Engineer: The target is 2-C-methyl-D-erythritol 4-phosphate cytidylyltransferase from Verrucomicrobiota, an enzyme of the non-mevalonate route to isoprenoids, and the chain here may be only one of its domains. Target sequence: MPDAAVILAGGSGSRMRGSVRDKVLEPICGVPAIMRSFGAFVESGRVSRAVFVCRDGAQKNAVGRLAGEFYPDCGVEIVFCGGGARRQDSVLNGLRALGAGEEGLVFIHDGARPLVGAENIVRLSDAARRDGAAVLAARVSDTIKKLSGDAGDLRARILEDLDRPSLWAMQTPQVFRLPEIRAAYEKIASAGADVTDDVAAANAAGIGVSIVENFSPNPKITLPEDIARIEFIISRGAAKNS
The binder is a 75-residue minibinder. Starting design: GERLRATLEYEGEVLESEAEVDRRRDFPQGAVFRFERSPDDLLVLNLFRSGRFVVNRRRNGKREPVEARVRIEPL

Here is the predicted structure of the unmutated complex.
């Protein structure tokens, strides 16, 4: 059964403020962030193909070299394609690179989430095979309020309560049957619509998605300090196990 | 280096191979075992430093993950 991953590598990294040239290539305890993301899929044994959606040719060449360096002779075929202007465009490009006749599950994952973990990919695979679609998500620990009206005005506002037990923080991977999610994204593209994530795309097509709760840290690298924080998490785990 | 032996059970066949442990720092790969069934049919077992392992089959230039029963032990 040929299941696949679409790994999103592109992005401006503007919130890194020039601290690194390419955040997904930044070493985290000696292993580039995107190689940790890819490695989770390799080590899960649940995919036979990975599509890296890259910003440009330089990023493609770097990712290809690193994959051969860190995961030589693995059982995962590597495919590359270019990204688009929006995340949804990059996802659609990746889904198209898997070929029109391909069936099976597809995992859609942010390359900047290096802590995803092979075990959670296995859990997602099992849930998606059972239910058709699954997403990795976490409960919300803080009280969440909604700011209605002018979001730029932060003074003396009445804040609306949200029912926290009903809220879930979406992460990646998000997993679907390939033909269904590709059709959903094709329809979104033809309609000129916007979606926030792959769950939103699936729901727009009437596809229900099961939640797989993640109890471990799975941050996306968005700010310079995220790299140091992730290195600290990894180092604490290694020290406890040695 | 340390050497390991792997016993792999696949499609009614029991295969054995040996490999050296890769001790390079910051590398996720721990050991790689190769089991040649024929010149065009190779099973590769990747043992990662995490303790996880996967088996893939390389046949006629194609690679695919497979399920197999695996036992790994030190020599």
């Amino acid at each position: 059964m040929p299941d696949a991953a679409v790994i999103l590598a592109g992005g401006s990294g503007s919130r890194m403020r020039g601290s690194v040239r390419d955040k997904v290539l930044e070493p985290i305890c000696g292993v580039p962030a995107i190689m940790r993301s890819f490695g989770a899929f390799v080590e899960s044994g649940r995919v036979s193909r990975a599509v890296f959606v890259c910003r440009d040719g330089a990023q493609k060449n770097a990712v290809g070299r690193l994959a051969g360096e860190f995961y030589p002779d693995c059982g995962v075929e590597i495919v590359f394609c270019g990204g688009g202007a929006r995340r949804q465009d990059s996802v659609l490009n990746g889904l198209r690179a898997l070929g029109a006749g391909e069936e099976g599950l597809v995992f859609i994952h942010d390359g900047a989430r290096p802590l995803v973990g092979a075990e959670n990919i296995v859990r997602l695979s099992d849930a998606a095979r059972r239910d058709g679609a699954a997403v990795l998500a976490a409960r919300v620990s803080d009280t969440i309020k909604k700011l209605s009206g002018d979001a730029g005005d932060l003074r003396a506002r009445i804040l609306e309560d949200l029912d926290r037990p009903s809220l879930w923080a979406m992460q990646t991977p998000q997993v679907f049957r390939l033909p269904e999610i590709r059709a959903a994204y094709e329809k979104i593209a033809s309609a000129g619509a916007d979606v926030t994530d792959d769950v939103a795309a699936a729901n727009a097509a009437g596809i229900g998605v099961s939640i797989v709760e993640n109890f471990s840290p799975n941050p996306k690298i968005t700010l310079p300090e995220d790299i140091a924080r992730i290195e600290f998490i990894i180092s604490r785990g290694a020290a406890k196990n040695s | 280096g340390e050497r390991l032996r792997a016993t792999l059970e696949y499609e009614g066949e029991v295969l054995e191979s040996e490999a050296e442990v890769d001790r390079r720092r910051d590398f996720p790969q721990g050991a790689v075992f190769r089991f040649e069934r024929s010149p065009d049919d190779l099973l590769v077992l990747n043992l990662f430093r995490s303790g996880r392992f996967v088996v893939n089959r390389r046949r006629n230039g194609k690679r695919e993950p497979v399920e197999a029963r695996v036992r790994i032990e030190p020599l």
What does the site look like?

Analyst: It combines two helical stretches, around the target's Val42 to Ser44 and Glu69 to Phe70, with loops at Cys29 to Val31, Gly45 to Ser48 and Tyr71 to Val76. Ala118 and Val122 add a helical edge. So there is a greasy, aromatic patch, exposed acids at Glu43, Glu69 and Asp73, and a lot of open backbone. The binder meets Asp73 with Arg34, Arg58 and Arg63, and Glu43 with Ser50 and Arg52, while Phe27, Pro28 and Phe48 supply bulk. The structures and binding effects we discuss are presumably sensible guesses from a structure predictor; none is a measurement.

Engineer: Start with the binder's loop residue Phe27. What does F27N do?

Analyst: Predicted binding is unchanged, so the incumbent keeps Phe27. That phenylalanine lies against the target's Glu69, whereas Asn27 only grazes the neighboring Phe70. Perhaps little is lost because an acid is a poor partner for a greasy ring.

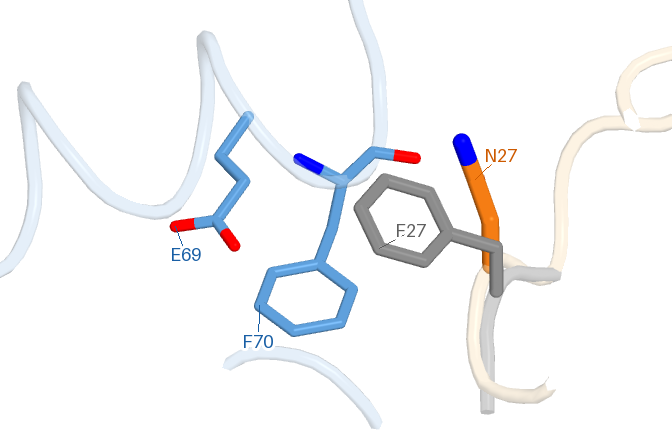
Close-up of F27N, with the old side chain in gray, the new one in orange and the target's Glu69 and Phe70 in blue. Here and below, any dashes link polar atoms that lie close in one sampled model; the description keeps to bonds found in a majority of the models.

Engineer: The next candidate puts in two tyrosines, D26Y/N46Y, one in a loop and one on strand 4.

Analyst: Predicted affinity falls a long way, and both mutations are dropped. In the incumbent, Asp26 lightly touches the target's Cys29, Gly30 and Val31, and Asn46 does the same at Pro72, Asp73 and Cys74. The model gives no reliable placement for either tyrosine. Contacts this light don't account for so large a drop, and the pair can't be separated.

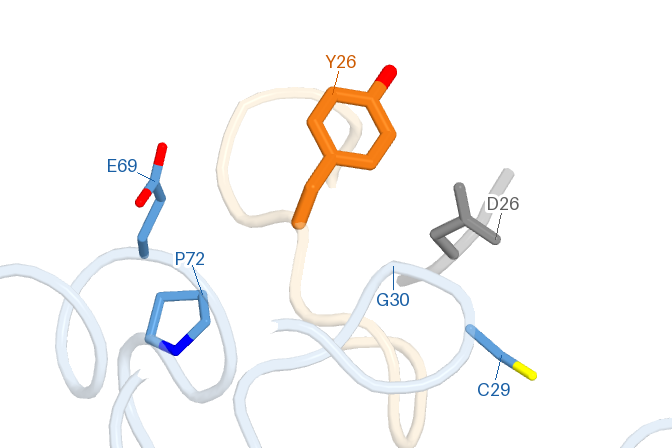
Close-up of D26Y, laid onto the earlier design's pose, with the target's Cys29, Gly30, Glu69 and Pro72.

Engineer: What about N46F/S50H, which revisits strand 4 and also changes a loop serine?

Analyst: This one comes out far behind in the prediction, so the incumbent stands. Ser50 hydrogen-bonds to the target's Glu43, while Asn46 makes only slight contact around Asp73. Neither replacement has a trustworthy pose. One possible reason is that a greasy phenylalanine suits the polar surroundings of Asp73 badly, but S50H could equally be at fault.

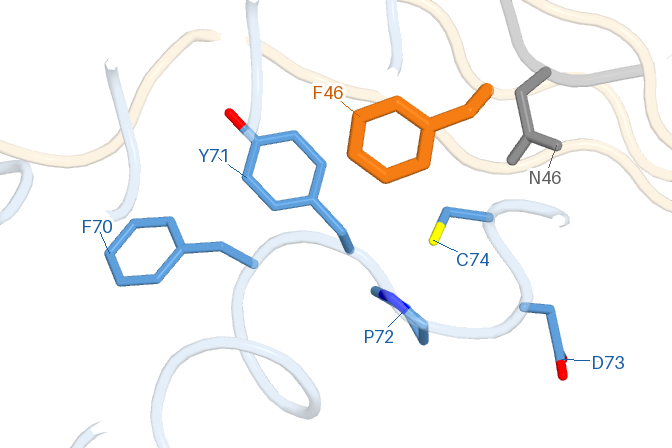
Close-up of N46F, with the target's Phe70, Tyr71, Pro72, Asp73 and Cys74.

Engineer: Now R58I/P65L, on strands 5 and 6.

Analyst: The pair is predicted to be deleterious, plainly though not drastically, and goes no further. Arg58 forms a salt bridge with the target's Asp73, and Pro65 rests on Ser48. The new contacts can't be read with confidence, but isoleucine has no charge with which to answer Asp73. That is a likely part of the loss; the share owed to P65L is unknown.

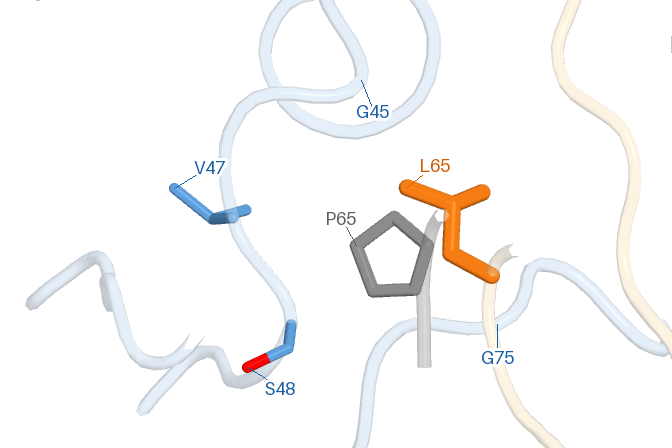
Close-up of P65L, with the target's Gly45, Val47, Ser48 and Gly75.

Engineer: The next candidate changes two other arginines on those strands, R52L/R63E.

Analyst: Predicted binding is greatly reduced, and both arginines stay. Arg52 hydrogen-bonds to the backbone of the target's Glu43 and lies along Glu43 and Ala118. Arg63 pairs with Asp73 and also covers Gly75. The modelled positions of the new side chains are unreliable, yet the charges suggest a reason: R63E would set an acid near an acid, and R52L gives up a polar, charged group beside Glu43.

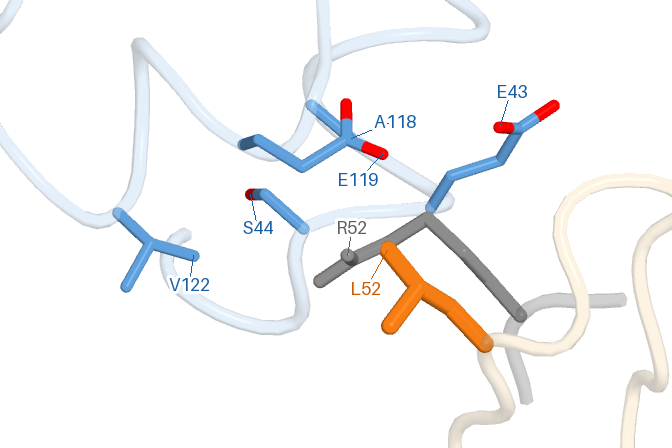
Close-up of R52L, with the target's Glu43, Ser44, Ala118, Glu119 and Val122.

Engineer: Does Arg63 matter by itself? Take R63T alone.

Analyst: It does, according to the model: predicted affinity falls clearly, and Arg63 is kept. Threonine is short and uncharged, so it can't replace the salt bridge to the target's Asp73, and it probably covers less of Gly75 too. Its own pose is uncertain, but with no second mutation the loss belongs to this position.

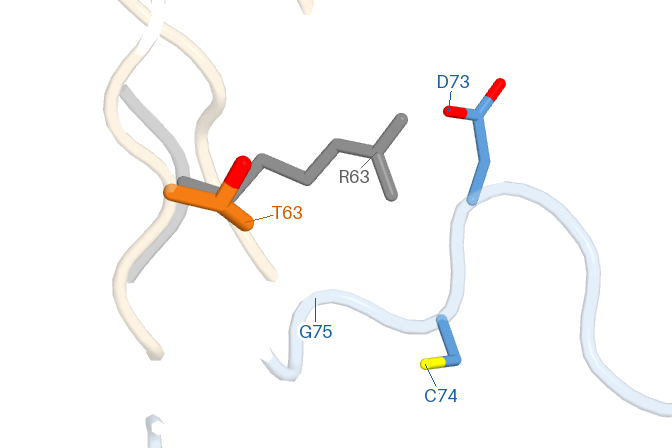
Close-up of R63T, with the target's Asp73, Cys74 and Gly75.

Engineer: F27N returns, this time with a change at Arg52: F27N/R52I.

Analyst: The candidate lands far behind the incumbent in the prediction and is set aside. F27N alone was neutral, so suspicion falls on R52I, which swaps a charged side chain that bonds to the backbone of the target's Glu43 for a purely greasy one. Some interplay between the two can't be excluded, since neither new residue is placed with confidence.

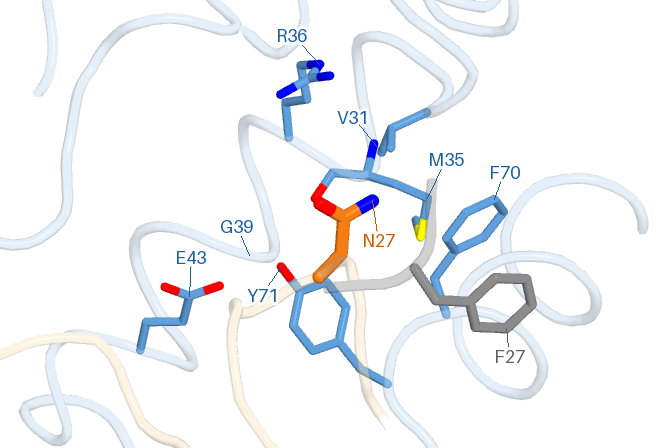
Close-up of F27N, laid onto the earlier design's pose, with the target's Val31, Met35, Arg36, Gly39, Glu43, Phe70 and Tyr71.

Engineer: Next, two phenylalanines give way to aliphatic side chains, F27L/F48M.

Analyst: Together they are predicted to be strongly deleterious, and both phenylalanines remain. Phe48 sits against the target's Val42, Glu43 and Tyr71, a broader contact than Phe27 has on Glu69. Losing the aromatic ring at 48 may be the costlier step, but that is only an inference, because the pair is untested singly and the new poses are unclear.

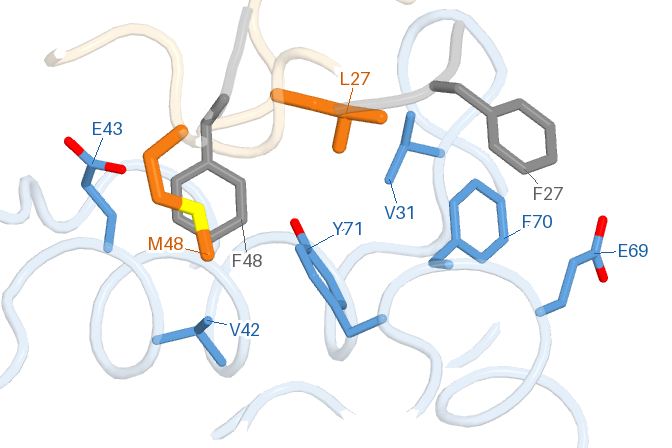
Close-up of F27L and F48M, with the target's Val31, Val42, Glu43, Glu69, Phe70 and Tyr71.

Engineer: And F27Y/N46M, which keeps a ring at 27 and puts methionine on strand 4?

Analyst: Predicted binding drops sharply, so neither is carried forward. Tyrosine is a modest change from phenylalanine beside the target's Glu69, while methionine takes away the polar group that Asn46 holds near Asp73. That makes N46M the likelier culprit, though the model offers no dependable pose to confirm it.

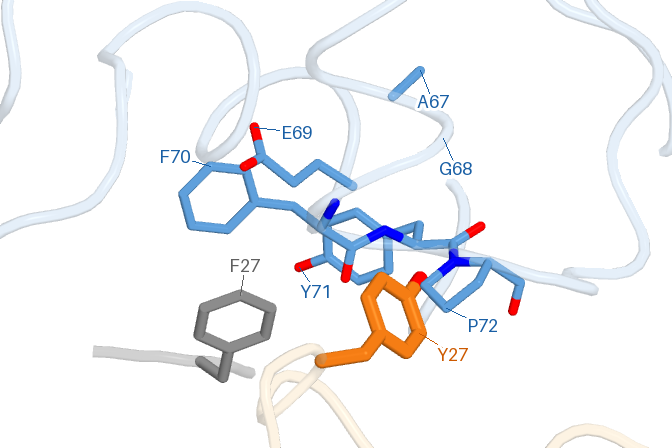
Close-up of F27Y, laid onto the earlier design's pose, with the target's Ala67, Gly68, Glu69, Phe70, Tyr71 and Pro72.

Engineer: The following candidate is D26P/P28A, two nearby loop positions.

Analyst: It falls far short of the incumbent in predicted affinity, and the loop stays as it was. Pro28 packs against the target's Phe70 and Tyr71, and alanine offers less surface to those rings. Asp26 only brushes Cys29 to Val31, but a new proline could also stiffen the loop. Which matters more is unresolved, as the altered loop isn't modelled confidently.

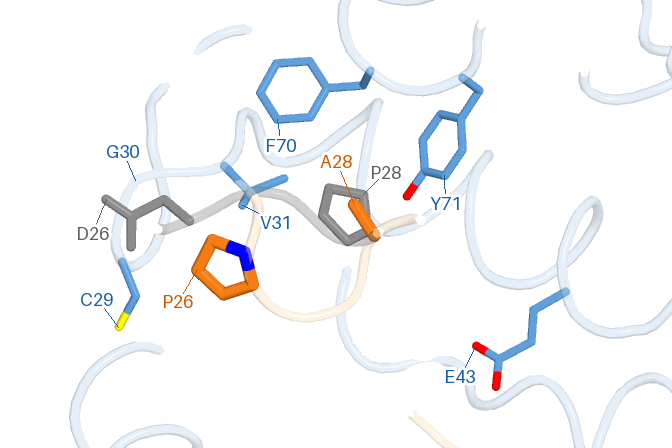
Close-up of D26P and P28A, with the target's Cys29, Gly30, Val31, Glu43, Phe70 and Tyr71.

Engineer: D26P comes back with a different partner: D26P/P65R.

Analyst: Again the prediction is much worse, and the incumbent is untouched. Pro65 lies on the target's Ser48, and an arginine there is far bulkier, but its placement is uncertain. D26P is common to two heavy losses, which hints that it is harmful without proving it.

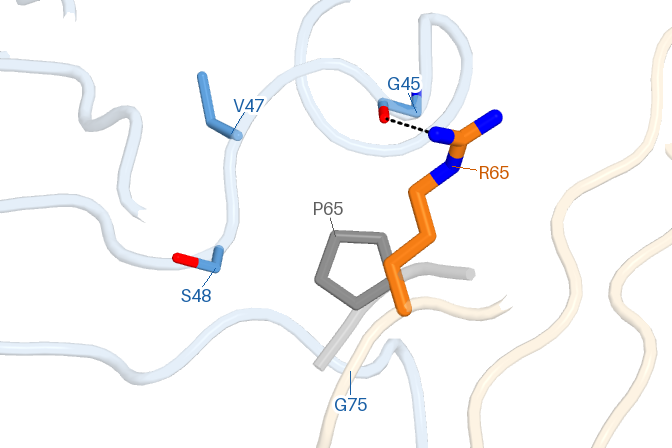
Close-up of P65R, with the target's Gly45, Val47, Ser48 and Gly75.

Engineer: Back to position 27 with a single mutation, F27H.

Analyst: This one is predicted to be beneficial, by a plain margin, and His27 joins the incumbent. Phe27 only leaned on the target's Glu69. His27 hydrogen-bonds to the backbone of Glu69 and packs on Phe70. A side chain both aromatic and polar seems to suit this spot, where the ring of Phe70 and open backbone lie side by side.

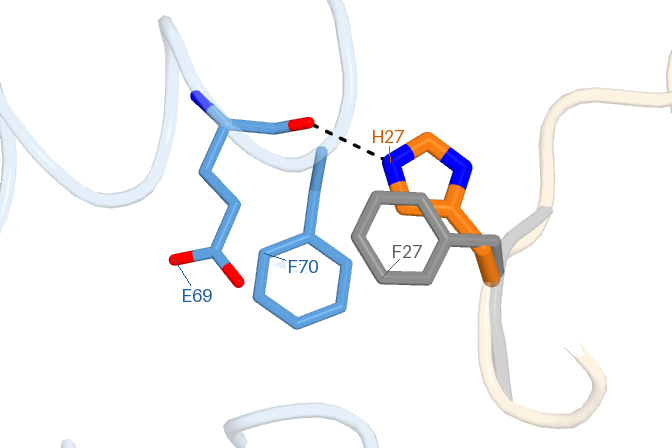
Close-up of F27H, with the target's Glu69 and Phe70.

Engineer: With His27 in place, what does R52Q do alone?

Analyst: Predicted affinity falls steeply, so Arg52 stays. In this incumbent it bonds to the backbone of the target's Glu43, lies on Glu43 and Ala118, and also forms a salt bridge with Glu119. Glutamine is polar but shorter and uncharged, so polarity alone appears not to be enough here. The pose of Gln52 is itself unsettled.

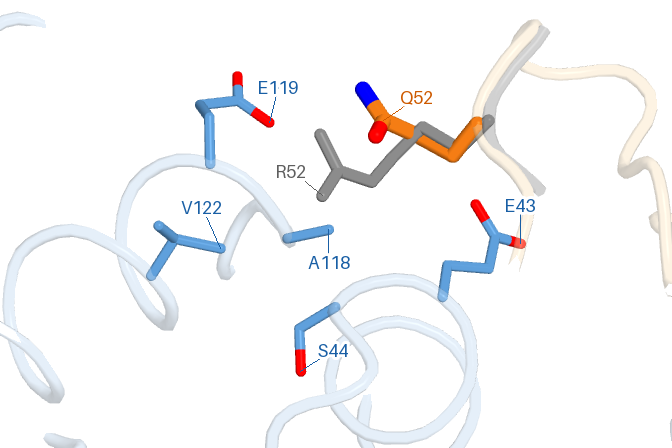
Close-up of R52Q, with the target's Glu43, Ser44, Ala118, Glu119 and Val122.

Engineer: Now a gentler pair, V44I/E64Q.

Analyst: It comes out behind in the prediction, clearly enough that both are dropped. Val44 and Ile44 alike just graze the target's Asp73, and position 64 has no lasting contact before or after. The contacts leave this loss unexplained.

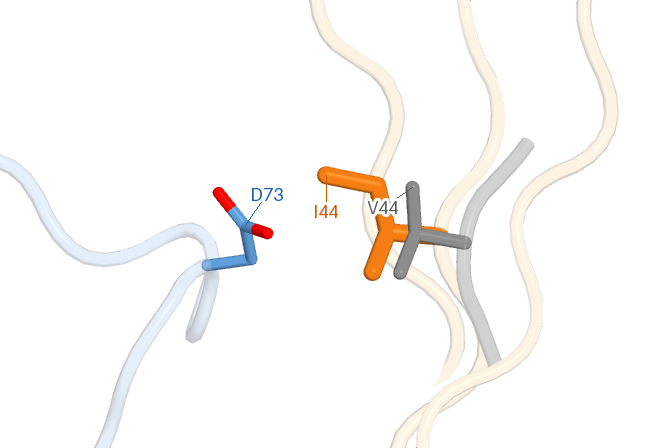
Close-up of V44I, with the target's Asp73.

Engineer: Another pair at quiet positions: V32I/R59L.

Analyst: Predicted binding is improved, plainly, and both mutations enter the incumbent. Val32 had no steady contact, and the larger Ile32 now lightly reaches the target's Pro72. Position 59 touches nothing consistently with either residue. The extra greasy surface at 32 may help, but the credit can't be divided.

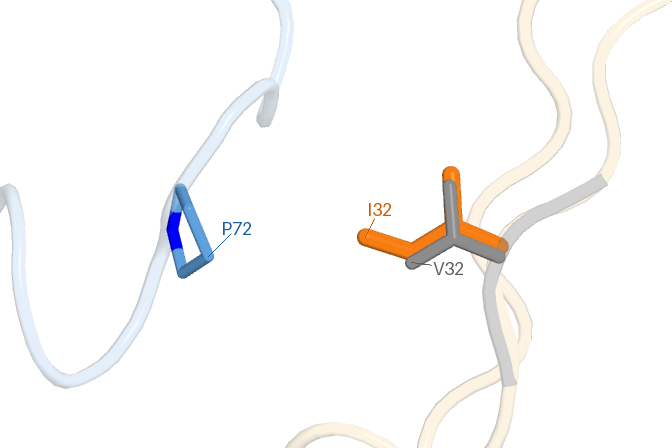
Close-up of V32I, with the target's Pro72.

Engineer: And Q29M/N56H, in the loop and on strand 5?

Analyst: The pair comes out ahead in the prediction, again by a plain margin, and both are kept. Gln29 only skims the target's Phe70 and Pro72, whereas Met29 packs on Tyr71 and Pro72, a greasy chain on a greasy surface. Asn56 bonds to the backbone of Cys74 and touches Gly75; His56 bonds to the backbone of Gly75 and packs on both. Elsewhere, Ile32 now packs on Asp73 and Val54 on Gly45, while Arg63 trades its salt bridge with Asp73 for a hydrogen bond to the backbone of Cys74. Which mutation contributes more is unknown.

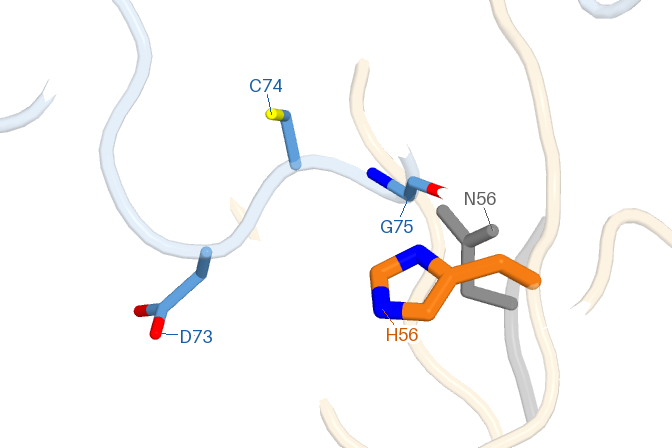
Close-up of N56H, with the target's Asp73, Cys74 and Gly75.

Engineer: So which design is the overall best?

Analyst: This last incumbent, carrying F27H, Q29M, V32I, N56H and R59L. Its predicted affinity is far better than the starting design's, and its interface is modelled with confidence. Final design: GERLRATLEYEGEVLESEAEVDRRRDHPMGAIFRFERSPDDLLVLNLFRSGRFVVHRRLNGKREPVEARVRIEPL

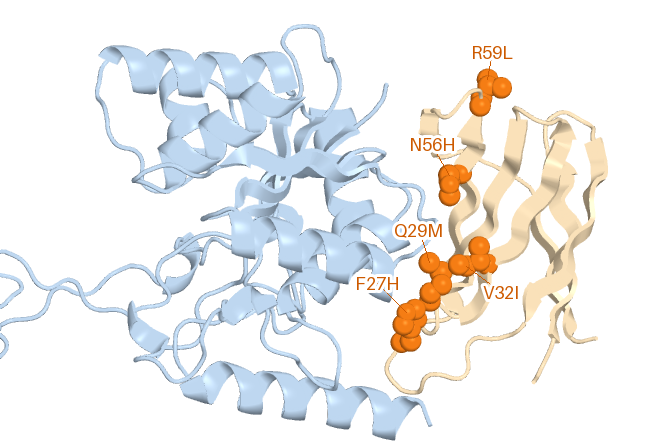
The whole final complex, with the target in pale blue, the binder in pale orange and the side chains that differ from the start as orange spheres.

Engineer: What does this target want from a binder, then?

Analyst: The predictions favor matching each patch in kind. Near the target's Glu43, keep a long, charged arginine at 52: glutamine alone fails badly, and leucine and isoleucine fail in pairs. Around Asp73 and Gly75, keep Arg63, since threonine alone is worse. Arg58 and Arg34 both pair with Asp73 in the final model, but 58 is tested only alongside P65L and 34 never.

At the target's Glu69 and Phe70, histidine is the best choice seen at 27, and asparagine merely equals phenylalanine. Across Phe70, Tyr71 and Pro72, greasy side chains look right: Pro28, Met29, Ile32 and Phe48, though each rests on paired mutations. His56 suits the open backbone at Cys74 and Gly75, with the same doubt.

As for what to avoid, don't remove or reverse the arginine charges facing the acids. Be wary of tyrosine, phenylalanine or methionine at 46, where Asn46 ends up bonded to the backbone of Asp73, and of tyrosine or proline at 26. Those all lose heavily, but always with a partner, so single mutations would be the way to settle them.